Scientist: The target is an anti-sigma factor from Actinomycetes: MLATAAAAFAVGWLVRPTPPPPPLESVAVQVSDPDISATADVVPHTWGVEVKLSGSGFTAGEVYRVAVLEEDGDAAPAGAFLGTGPAELDCNLNSPVLRTDAEGFVVVDASGAVVLSSEF

The starting design is a 90-residue minibinder: QVYNFAYGDIETLEEALAFLAENGKAGPMSEENKQRMLELAERFFEAMGASPKDVRRTKRMFLAVLEDPEATEDDIVNMANFLRSVAAAQ

Backbone model:
């Protein structure tokens, strides 16, 4: 009986899992286009912040550019995605801006107009 | 307007991605490989017309991953995806 309990306890120590995934932080999203529906989460990394964007209503085939904003008013590029029209899209945008320095992000369309933003 | 992306140098993108694929294992890189990766990232962003500030931020981002003993293969994939996603904004 005691040997069985000790073995179970030791196995727990020997099978150590990988580090848990970084926590997700939900952030509010303000859209300029009522046809766009989106949610966002951010993930703090040692190298910067990752923006996990999910949504629909981005014009099919249009390139949307993403930037993360810092306190000094600077915008750092986080890449781009193609709209899928009414279909749901999910994308991950990586930024060199640390979560602690990030004030939010913007999504701009091909004309440079902000269609979606978030303030953290 | 967030950034003015120019058409990038596709050759430097492919070179940086190939380097990451060959050398991008979890854990810290050798000093030689770190310097090579930083040079490739710098050349790529400069070719795209990135500001000096954006080049410095990108080098800091890459260095943070490359020196982190807890960095994972997902962090390497994220660096590669960052390069691809910035290039696609062209």
């Amino acid at each position: 009986m005691l040997a069985t309990a000790a073995a179970a306890f030791a196995v727990g120590w020997l099978v150590r899992p990988t580090p848990p995934p970084p926590p997700l932080e939900s952030v509010a999203v303000q859209v300029s286009d009522p046809d766009i529906s989106a949610t966002a989460d951010v993930v703090p990394h040692t190298w910067g912040v990752e923006v996990k964007l999910s949504g629909s209503g981005f014009t099919a085939g249009e390139v949307y550019r993403v930037a993360v904003l810092e306190e000094d008013g600077d915008a750092a590029p986080a890449g781009a995605f193609l709209g899928t029209g009414p279909a749901e899209l999910d994308c991950n945008l990586n930024s060199p801006v640390l979560r602690t320095d990030a004030e939010g992000f913007v999504v701009v369309d091909a004309s440079g107009a902000v269609v979606l933003s978030s303030e953290f | 307007q967030v950034y003015n992306f120019a058409y990038g140098d596709i050759e430097t993108l492919e070179e940086a991605l190939a380097f990451l694929a060959e050398n991008g294992k979890a854990g810290p890189m050798s000093e030689e490989n770190k310097q090579r990766m930083l040079e490739l990232a710098e050349r790529f962003f400069e070719a795209m017309g990135a500001s000096p500030k954006d080049v410095r931020r990108t080098k800091r981002m890459f260095l943070a991953v490359l020196e982190d003993p807890e960095a994972t293969e997902d962090d390497i994939v994220n660096m590669a995806n960052f390069l691809r996603s910035v290039a696609a904004a062209q």

How does it sit?

Colleague: All structures and effects on binding here are computed predictions, not measurements. The binder presents helices 3 and 4. Its Met61, Ala64, Val65, Asp75 and Asn78 surround target Trp47, while its Lys53 and Arg57 form salt bridges with target Glu70 and Asp74. Helix 4 continues past target Asn94, Gly79 and Ala80.

Scientist: What happens on mutating the binder's tyrosine 3 to tryptophan and aspartate 54 to methionine?

Colleague: Predicted binding is weaker. Tyr3, in a loop, has no lasting target contact, and Asp54 only grazes target Ala76 and Pro77. The variant cannot be placed reliably, and those contacts don't explain why.

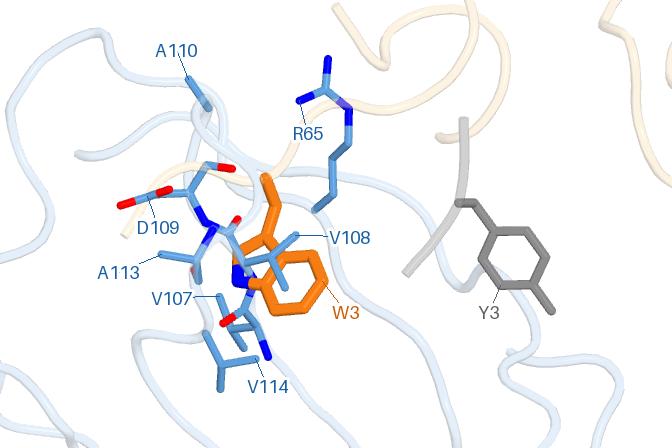
Tyrosine 3 (gray) to tryptophan (orange), overlaid on the earlier pose, with target residues including Arg65 and Val108 in blue. Each close-up shows one of several predicted models, with close polar atoms joined by dashes; the text counts only contacts that most of the models share.

Scientist: And serine 85 to leucine, in helix 4?

Colleague: Predicted affinity decreases sharply, with no dependable pose. Ser85 lies against target Gly79 and makes a backbone-to-backbone hydrogen bond with target Ala80. Such a close approach probably leaves no room for leucine.

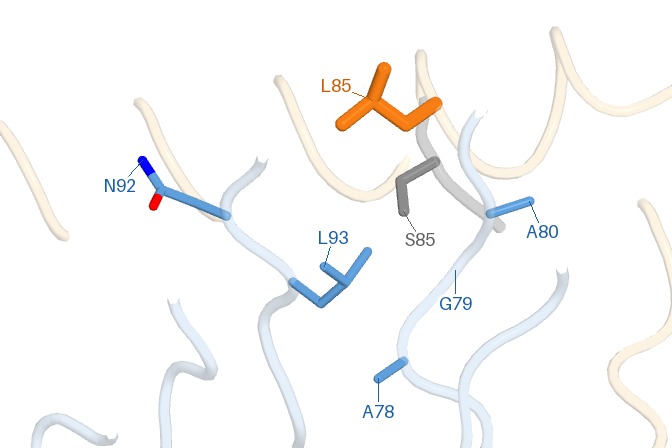
Serine 85 to leucine, overlaid on the earlier pose, with target Gly79 and Ala80.

Scientist: What about valine 2 to methionine, lysine 53 to histidine, aspartate 54 to phenylalanine and asparagine 78 to phenylalanine?

Colleague: Predicted binding is much weaker, and the placement uncertain. Histidine would likely lose Lys53's salt bridges, and phenylalanine may crowd target Trp47 and Asn94, where Asn78 fits. No single mutation can be blamed.

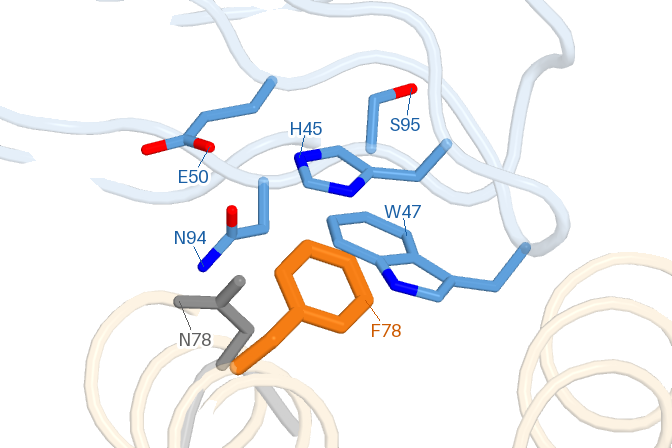
Asparagine 78 to phenylalanine, overlaid on the earlier pose, with target Trp47 and Asn94.

Scientist: Tyrosine 3 to phenylalanine?

Colleague: Predicted affinity increases, making this the best design so far. The ring loses its hydroxyl, but neither version steadily touches the target, so contacts don't explain the gain.

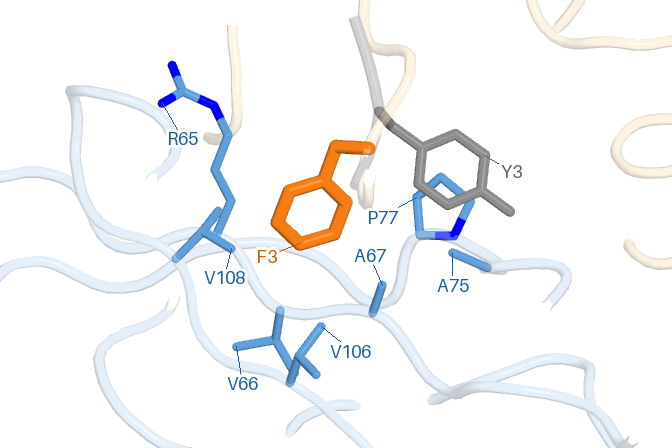
Tyrosine 3 to phenylalanine, with target Arg65 and Pro77.

Scientist: From there, what about phenylalanine 3 to tyrosine, aspartate 9 to alanine, phenylalanine 82 to isoleucine and serine 85 to phenylalanine?

Colleague: Predicted affinity decreases greatly, and the pose is unresolved. This variant removes the ring lying on target Asn94 and Pro96 and puts bulk beside target Gly79. Either could hurt.

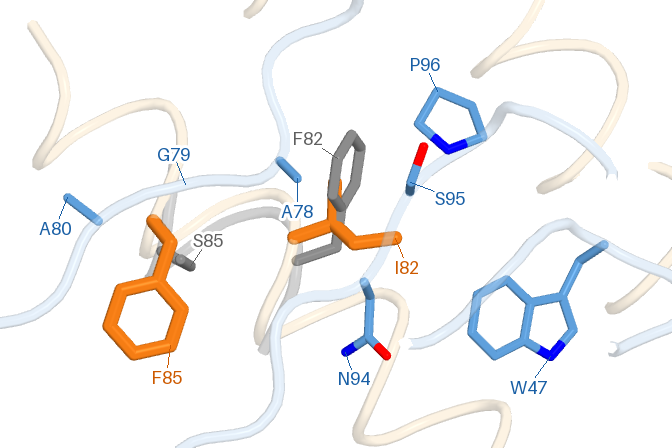
Serine 85 to phenylalanine and phenylalanine 82 to isoleucine, overlaid on the earlier pose, with target Gly79 and Pro96.

Scientist: Alanine 88 to isoleucine?

Colleague: Predicted binding is stronger, and the mutation is kept. Near the end of helix 4, Ala88 hardly reaches target Val63 and Ala80. Isoleucine rests against both, plus target Phe81 and Leu82. Covering this hydrophobic patch apparently outweighs binder Lys53's lost contacts, including its salt bridge to target Glu70.

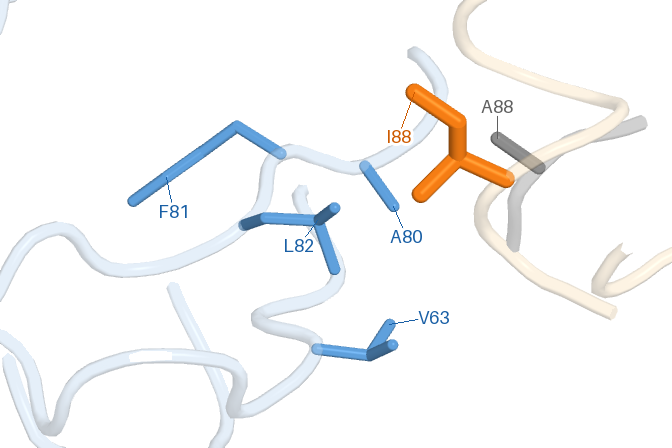
Alanine 88 to isoleucine, with target Val63, Ala80, Phe81 and Leu82.

Scientist: On the design with Phe3 and Ile88, asparagine 33 to aspartate, leucine 40 to isoleucine, lysine 59 to phenylalanine and alanine 64 to lysine?

Colleague: Predicted binding becomes far weaker, without a reliable pose. Of the original residues, only Ala64 contacts the target, at Trp47. A long, charged lysine may fit poorly there, though the other mutations could disturb the binder's fold.

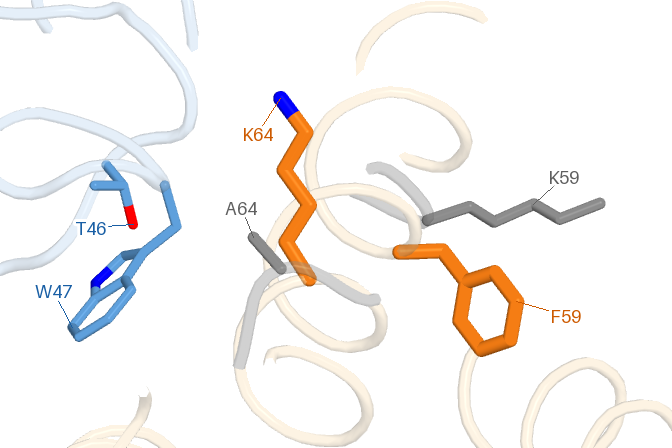
Alanine 64 to lysine and lysine 59 to phenylalanine, with target Thr46 and Trp47.

Scientist: Aspartate 68 to phenylalanine with isoleucine 88 to valine?

Colleague: Predicted affinity decreases steeply, leaving no trustworthy pose. Loop residue Asp68 merely brushes target Thr46. The shorter valine may cover less of the hydrophobic patch, but its effect isn't isolated.

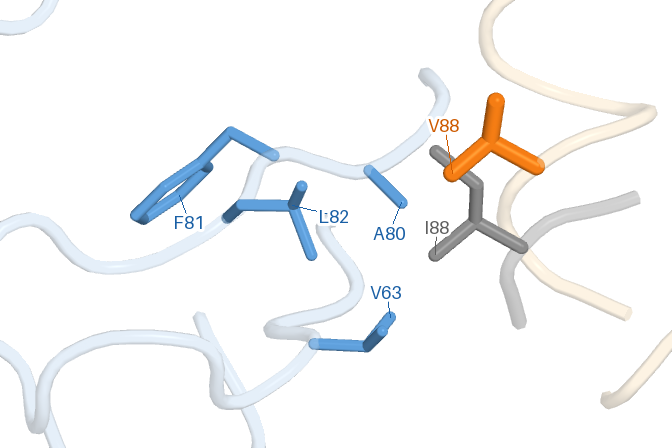
Isoleucine 88 to valine, with target Val63, Phe81 and Leu82.

Scientist: And phenylalanine 82 to methionine with serine 85 to phenylalanine?

Colleague: The pair makes predicted binding far weaker, and the binder's position is doubtful. Methionine may not match Phe82's flat ring against target Asn94 and Pro96. Phenylalanine at 85, like leucine earlier, is probably too large beside target Gly79.

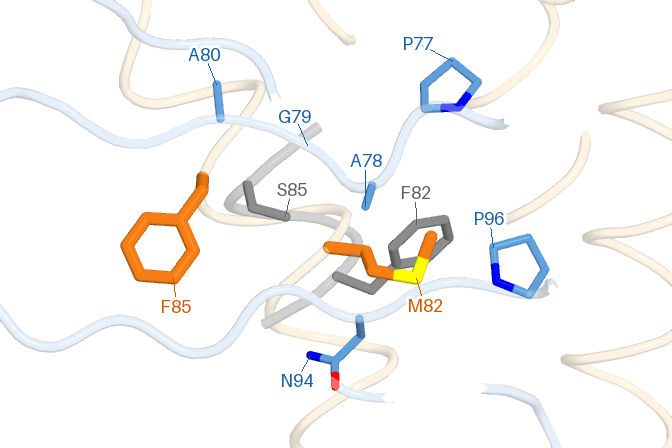
Serine 85 to phenylalanine and phenylalanine 82 to methionine, overlaid on the earlier pose, with target Gly79, Asn94 and Pro96.

Scientist: Aspartate 68 to isoleucine, glutamate 73 to aspartate, asparagine 81 to aspartate and alanine 89 to valine?

Colleague: This variant has much weaker predicted binding and no clear placement. Ala89 has a backbone hydrogen bond with target Arg65, which branched valine might disturb. Asp81 would also bring charge near target Asn94.

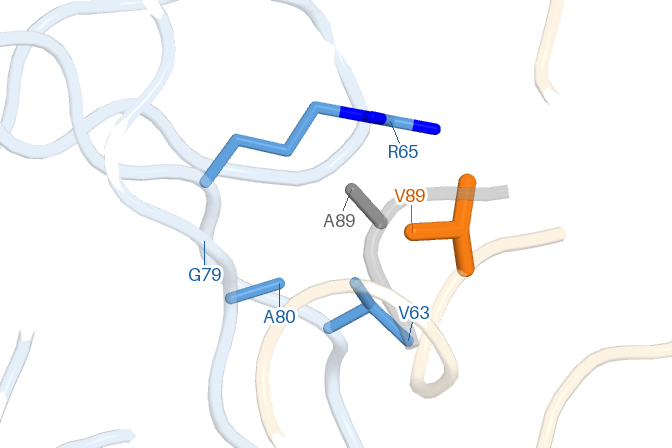
Alanine 89 to valine, with target Arg65 and Gly79.

Scientist: How about aspartate 54 to threonine, asparagine 78 to aspartate, serine 85 to alanine and isoleucine 88 to alanine?

Colleague: There is a large decrease in predicted affinity, and the pose is uncertain. Ala88 presumably gives up the hydrophobic patch, while Asp78 would put a charge against target Trp47 and Asn94. Their contributions can't be separated from the rest.

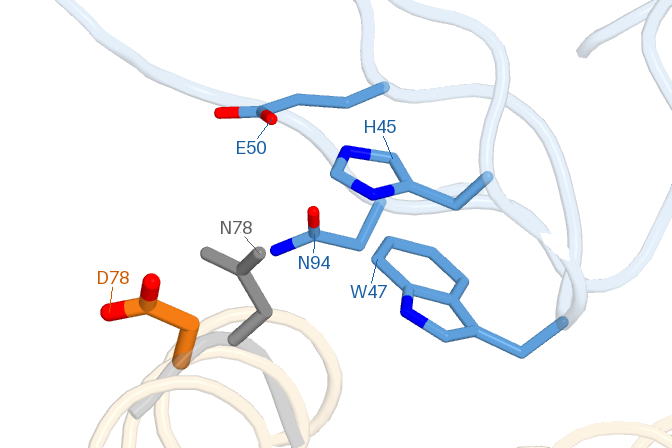
Asparagine 78 to aspartate, overlaid on the earlier pose, with target Trp47, Glu50 and Asn94.

Scientist: Methionine 61 to valine, in helix 3?

Colleague: Predicted binding is far weaker, with no settled pose. Flexible Met61 reaches target Trp47, Asn94, Ser95 and Pro96. Valine is probably too short to span them, and it suits a helix less well.

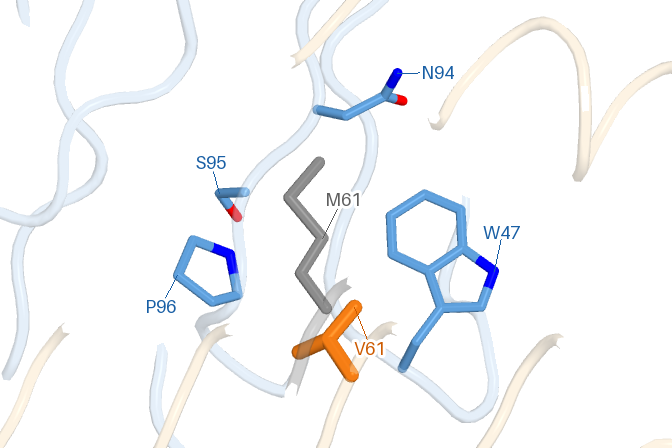
Methionine 61 to valine, with target Trp47 and Pro96.

Scientist: Arginine 84 to glutamine, in helix 4?

Colleague: Predicted affinity decreases, and the binder shifts position. Neither residue keeps a target contact, so the cause is unclear.

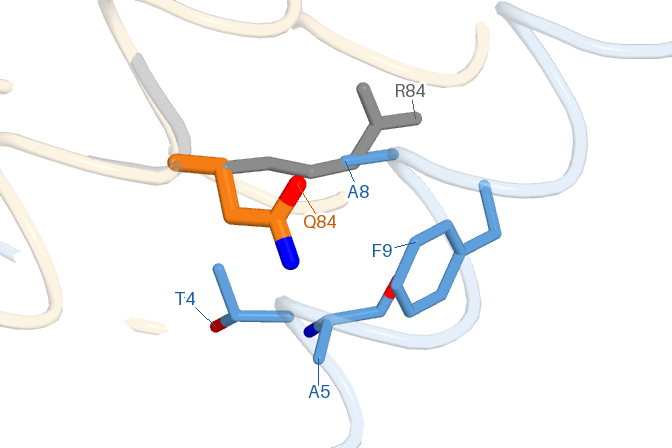
Arginine 84 to glutamine, the old binder overlaid on the new pose, with target Ala5 and Phe9.

Scientist: Arginine 60 to leucine, alanine 64 to leucine, valine 65 to lysine and aspartate 75 to asparagine?

Colleague: Together they make predicted binding much weaker and the placement unreliable. Leucine cannot replace Arg60's hydrogen bond to the backbone of target Pro96. The others alter the nonpolar contacts and hydrogen bond around target Trp47, plausibly spoiling its fit.

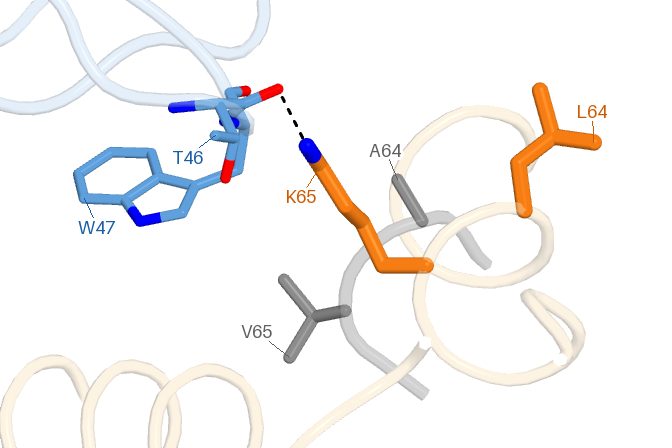
Valine 65 to lysine and alanine 64 to leucine, with target Thr46 and Trp47.

Scientist: Methionine 61 to tyrosine with phenylalanine 82 to asparagine?

Colleague: Predicted affinity decreases greatly, and no convincing pose emerges. Both original residues lie against target Asn94 and Pro96. A rigid tyrosine and a small polar asparagine probably cannot reproduce that packing.

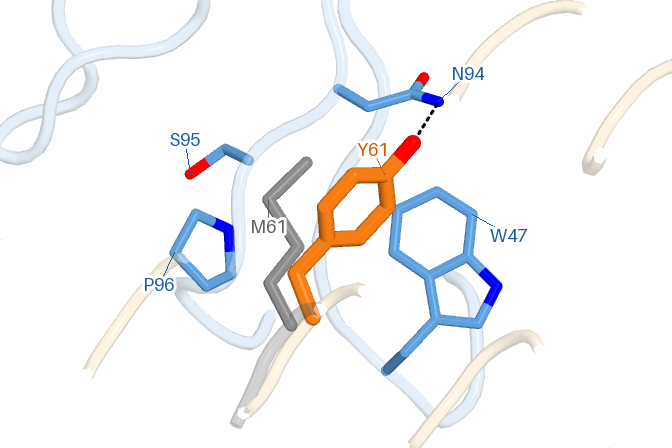
Methionine 61 to tyrosine, with target Trp47, Asn94 and Pro96.

Scientist: Glutamate 46 to lysine with serine 85 to alanine?

Colleague: Predicted binding is stronger, and both carry forward. Ala85 keeps the contact with target Gly79 and the backbone bond to target Ala80, so the hydroxyl seems dispensable. Lys46, in helix 2, has no steady target contact, and binder Ile88 loses touch with target Val63. Neither mutation alone can be credited.

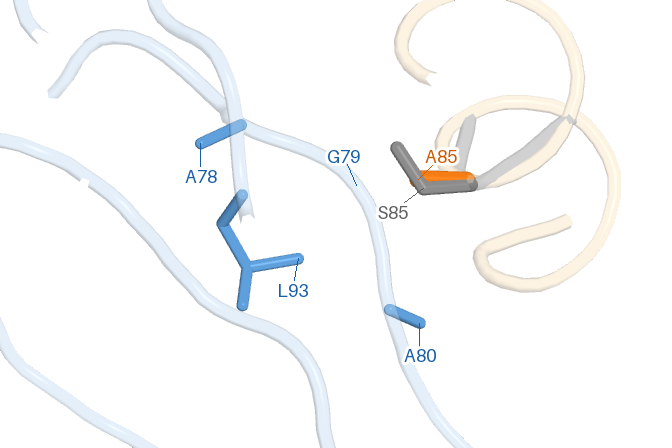
Serine 85 to alanine, with target Gly79 and Ala80.

Scientist: Alanine 6 to proline, glycine 27 to leucine, arginine 36 to lysine and valine 86 to alanine?

Colleague: Predicted affinity increases, so this becomes the best design so far. Position 86 skims target Gly79 before and after, the others make no lasting contact, and binder Met61 leaves target Ser95. The contacts offer no explanation.

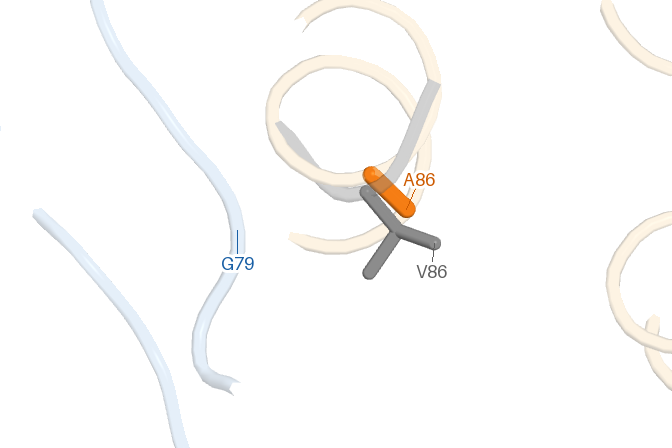
Valine 86 to alanine, with target Gly79.

Scientist: Leucine 27 to phenylalanine, valine 65 to phenylalanine, alanine 85 to phenylalanine and isoleucine 88 to alanine?

Colleague: Predicted binding is far weaker, and the binder moves. Phe65 still meets target Trp47, but Phe85 loses the backbone bond to target Ala80, and Ala88 leaves the hydrophobic patch. Despite new contacts elsewhere, binder Asp75 and Asn78 lose their hydrogen bonds to the target. Bulk at 85 may be levering helix 4 away.

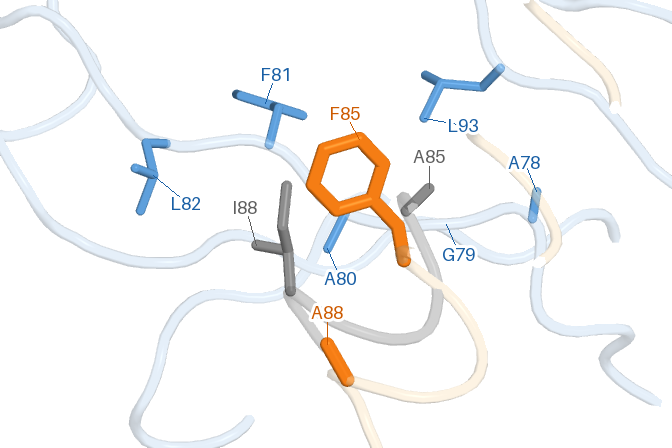
Alanine 85 to phenylalanine and isoleucine 88 to alanine, with target Gly79, Ala80 and Leu82.

Scientist: And alanine 85 to valine?

Colleague: Predicted affinity decreases sharply, with no reliable placement. Even this modest branching seems too much where the helix meets target Gly79 and Ala80.

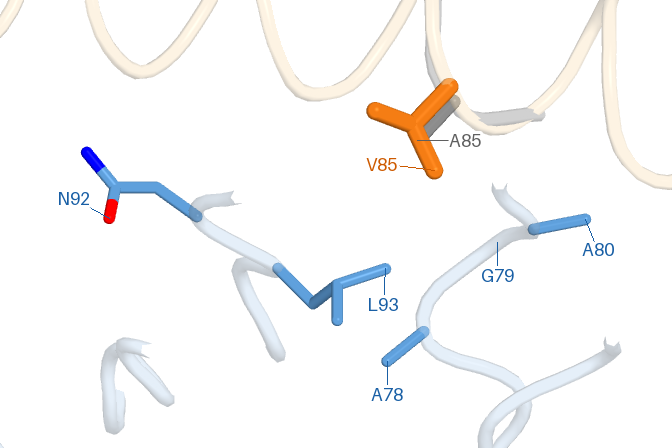
Alanine 85 to valine, overlaid on the earlier pose, with target Gly79 and Ala80.

Scientist: Which design is best overall?

Colleague: The one carrying Phe3, Pro6, Leu27, Lys36, Lys46, Ala85, Ala86 and Ile88: QVFNFPYGDIETLEEALAFLAENGKALPMSEENKQKMLELAERFFKAMGASPKDVRRTKRMFLAVLEDPEATEDDIVNMANFLRAAAIAQ

Its predicted binding is far stronger than the starting design's, and its interface is modelled with confidence.

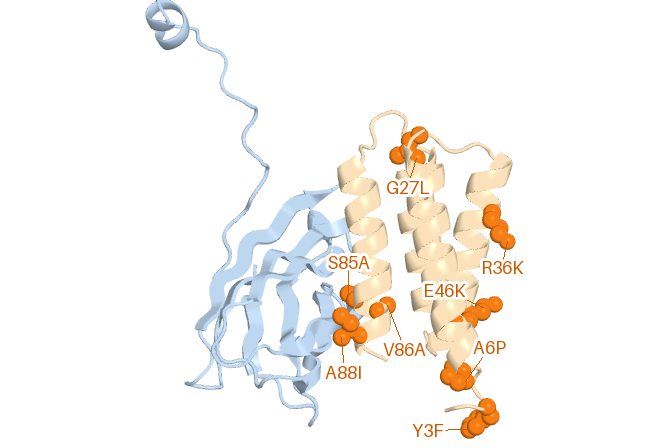
The final complex, target pale blue and binder pale orange, with side chains that differ from the start as orange spheres.

Scientist: So what does this target want from a binder?

Colleague: The predictions favor a very small residue at binder position 85, alanine or serine, allowing a backbone bond to target Ala80, and a hydrophobic isoleucine at 88 against target Phe81 and Leu82. They favor enclosing target Trp47 with long, flexible Met61, compact Ala64 and Val65, and polar Asp75 and Asn78. The best design also keeps Phe82 on target Asn94 and Pro96, Arg60 bonded to the target backbone, and positive Lys53 and Arg57 facing the target's acidic residues, though none of these is tested alone. The clearest things to avoid are valine or anything bulkier at 85 and a short, branched residue at 61. Less certainly, the predictions also disfavor shrinking Ile88 or adding charge or bulk around target Trp47.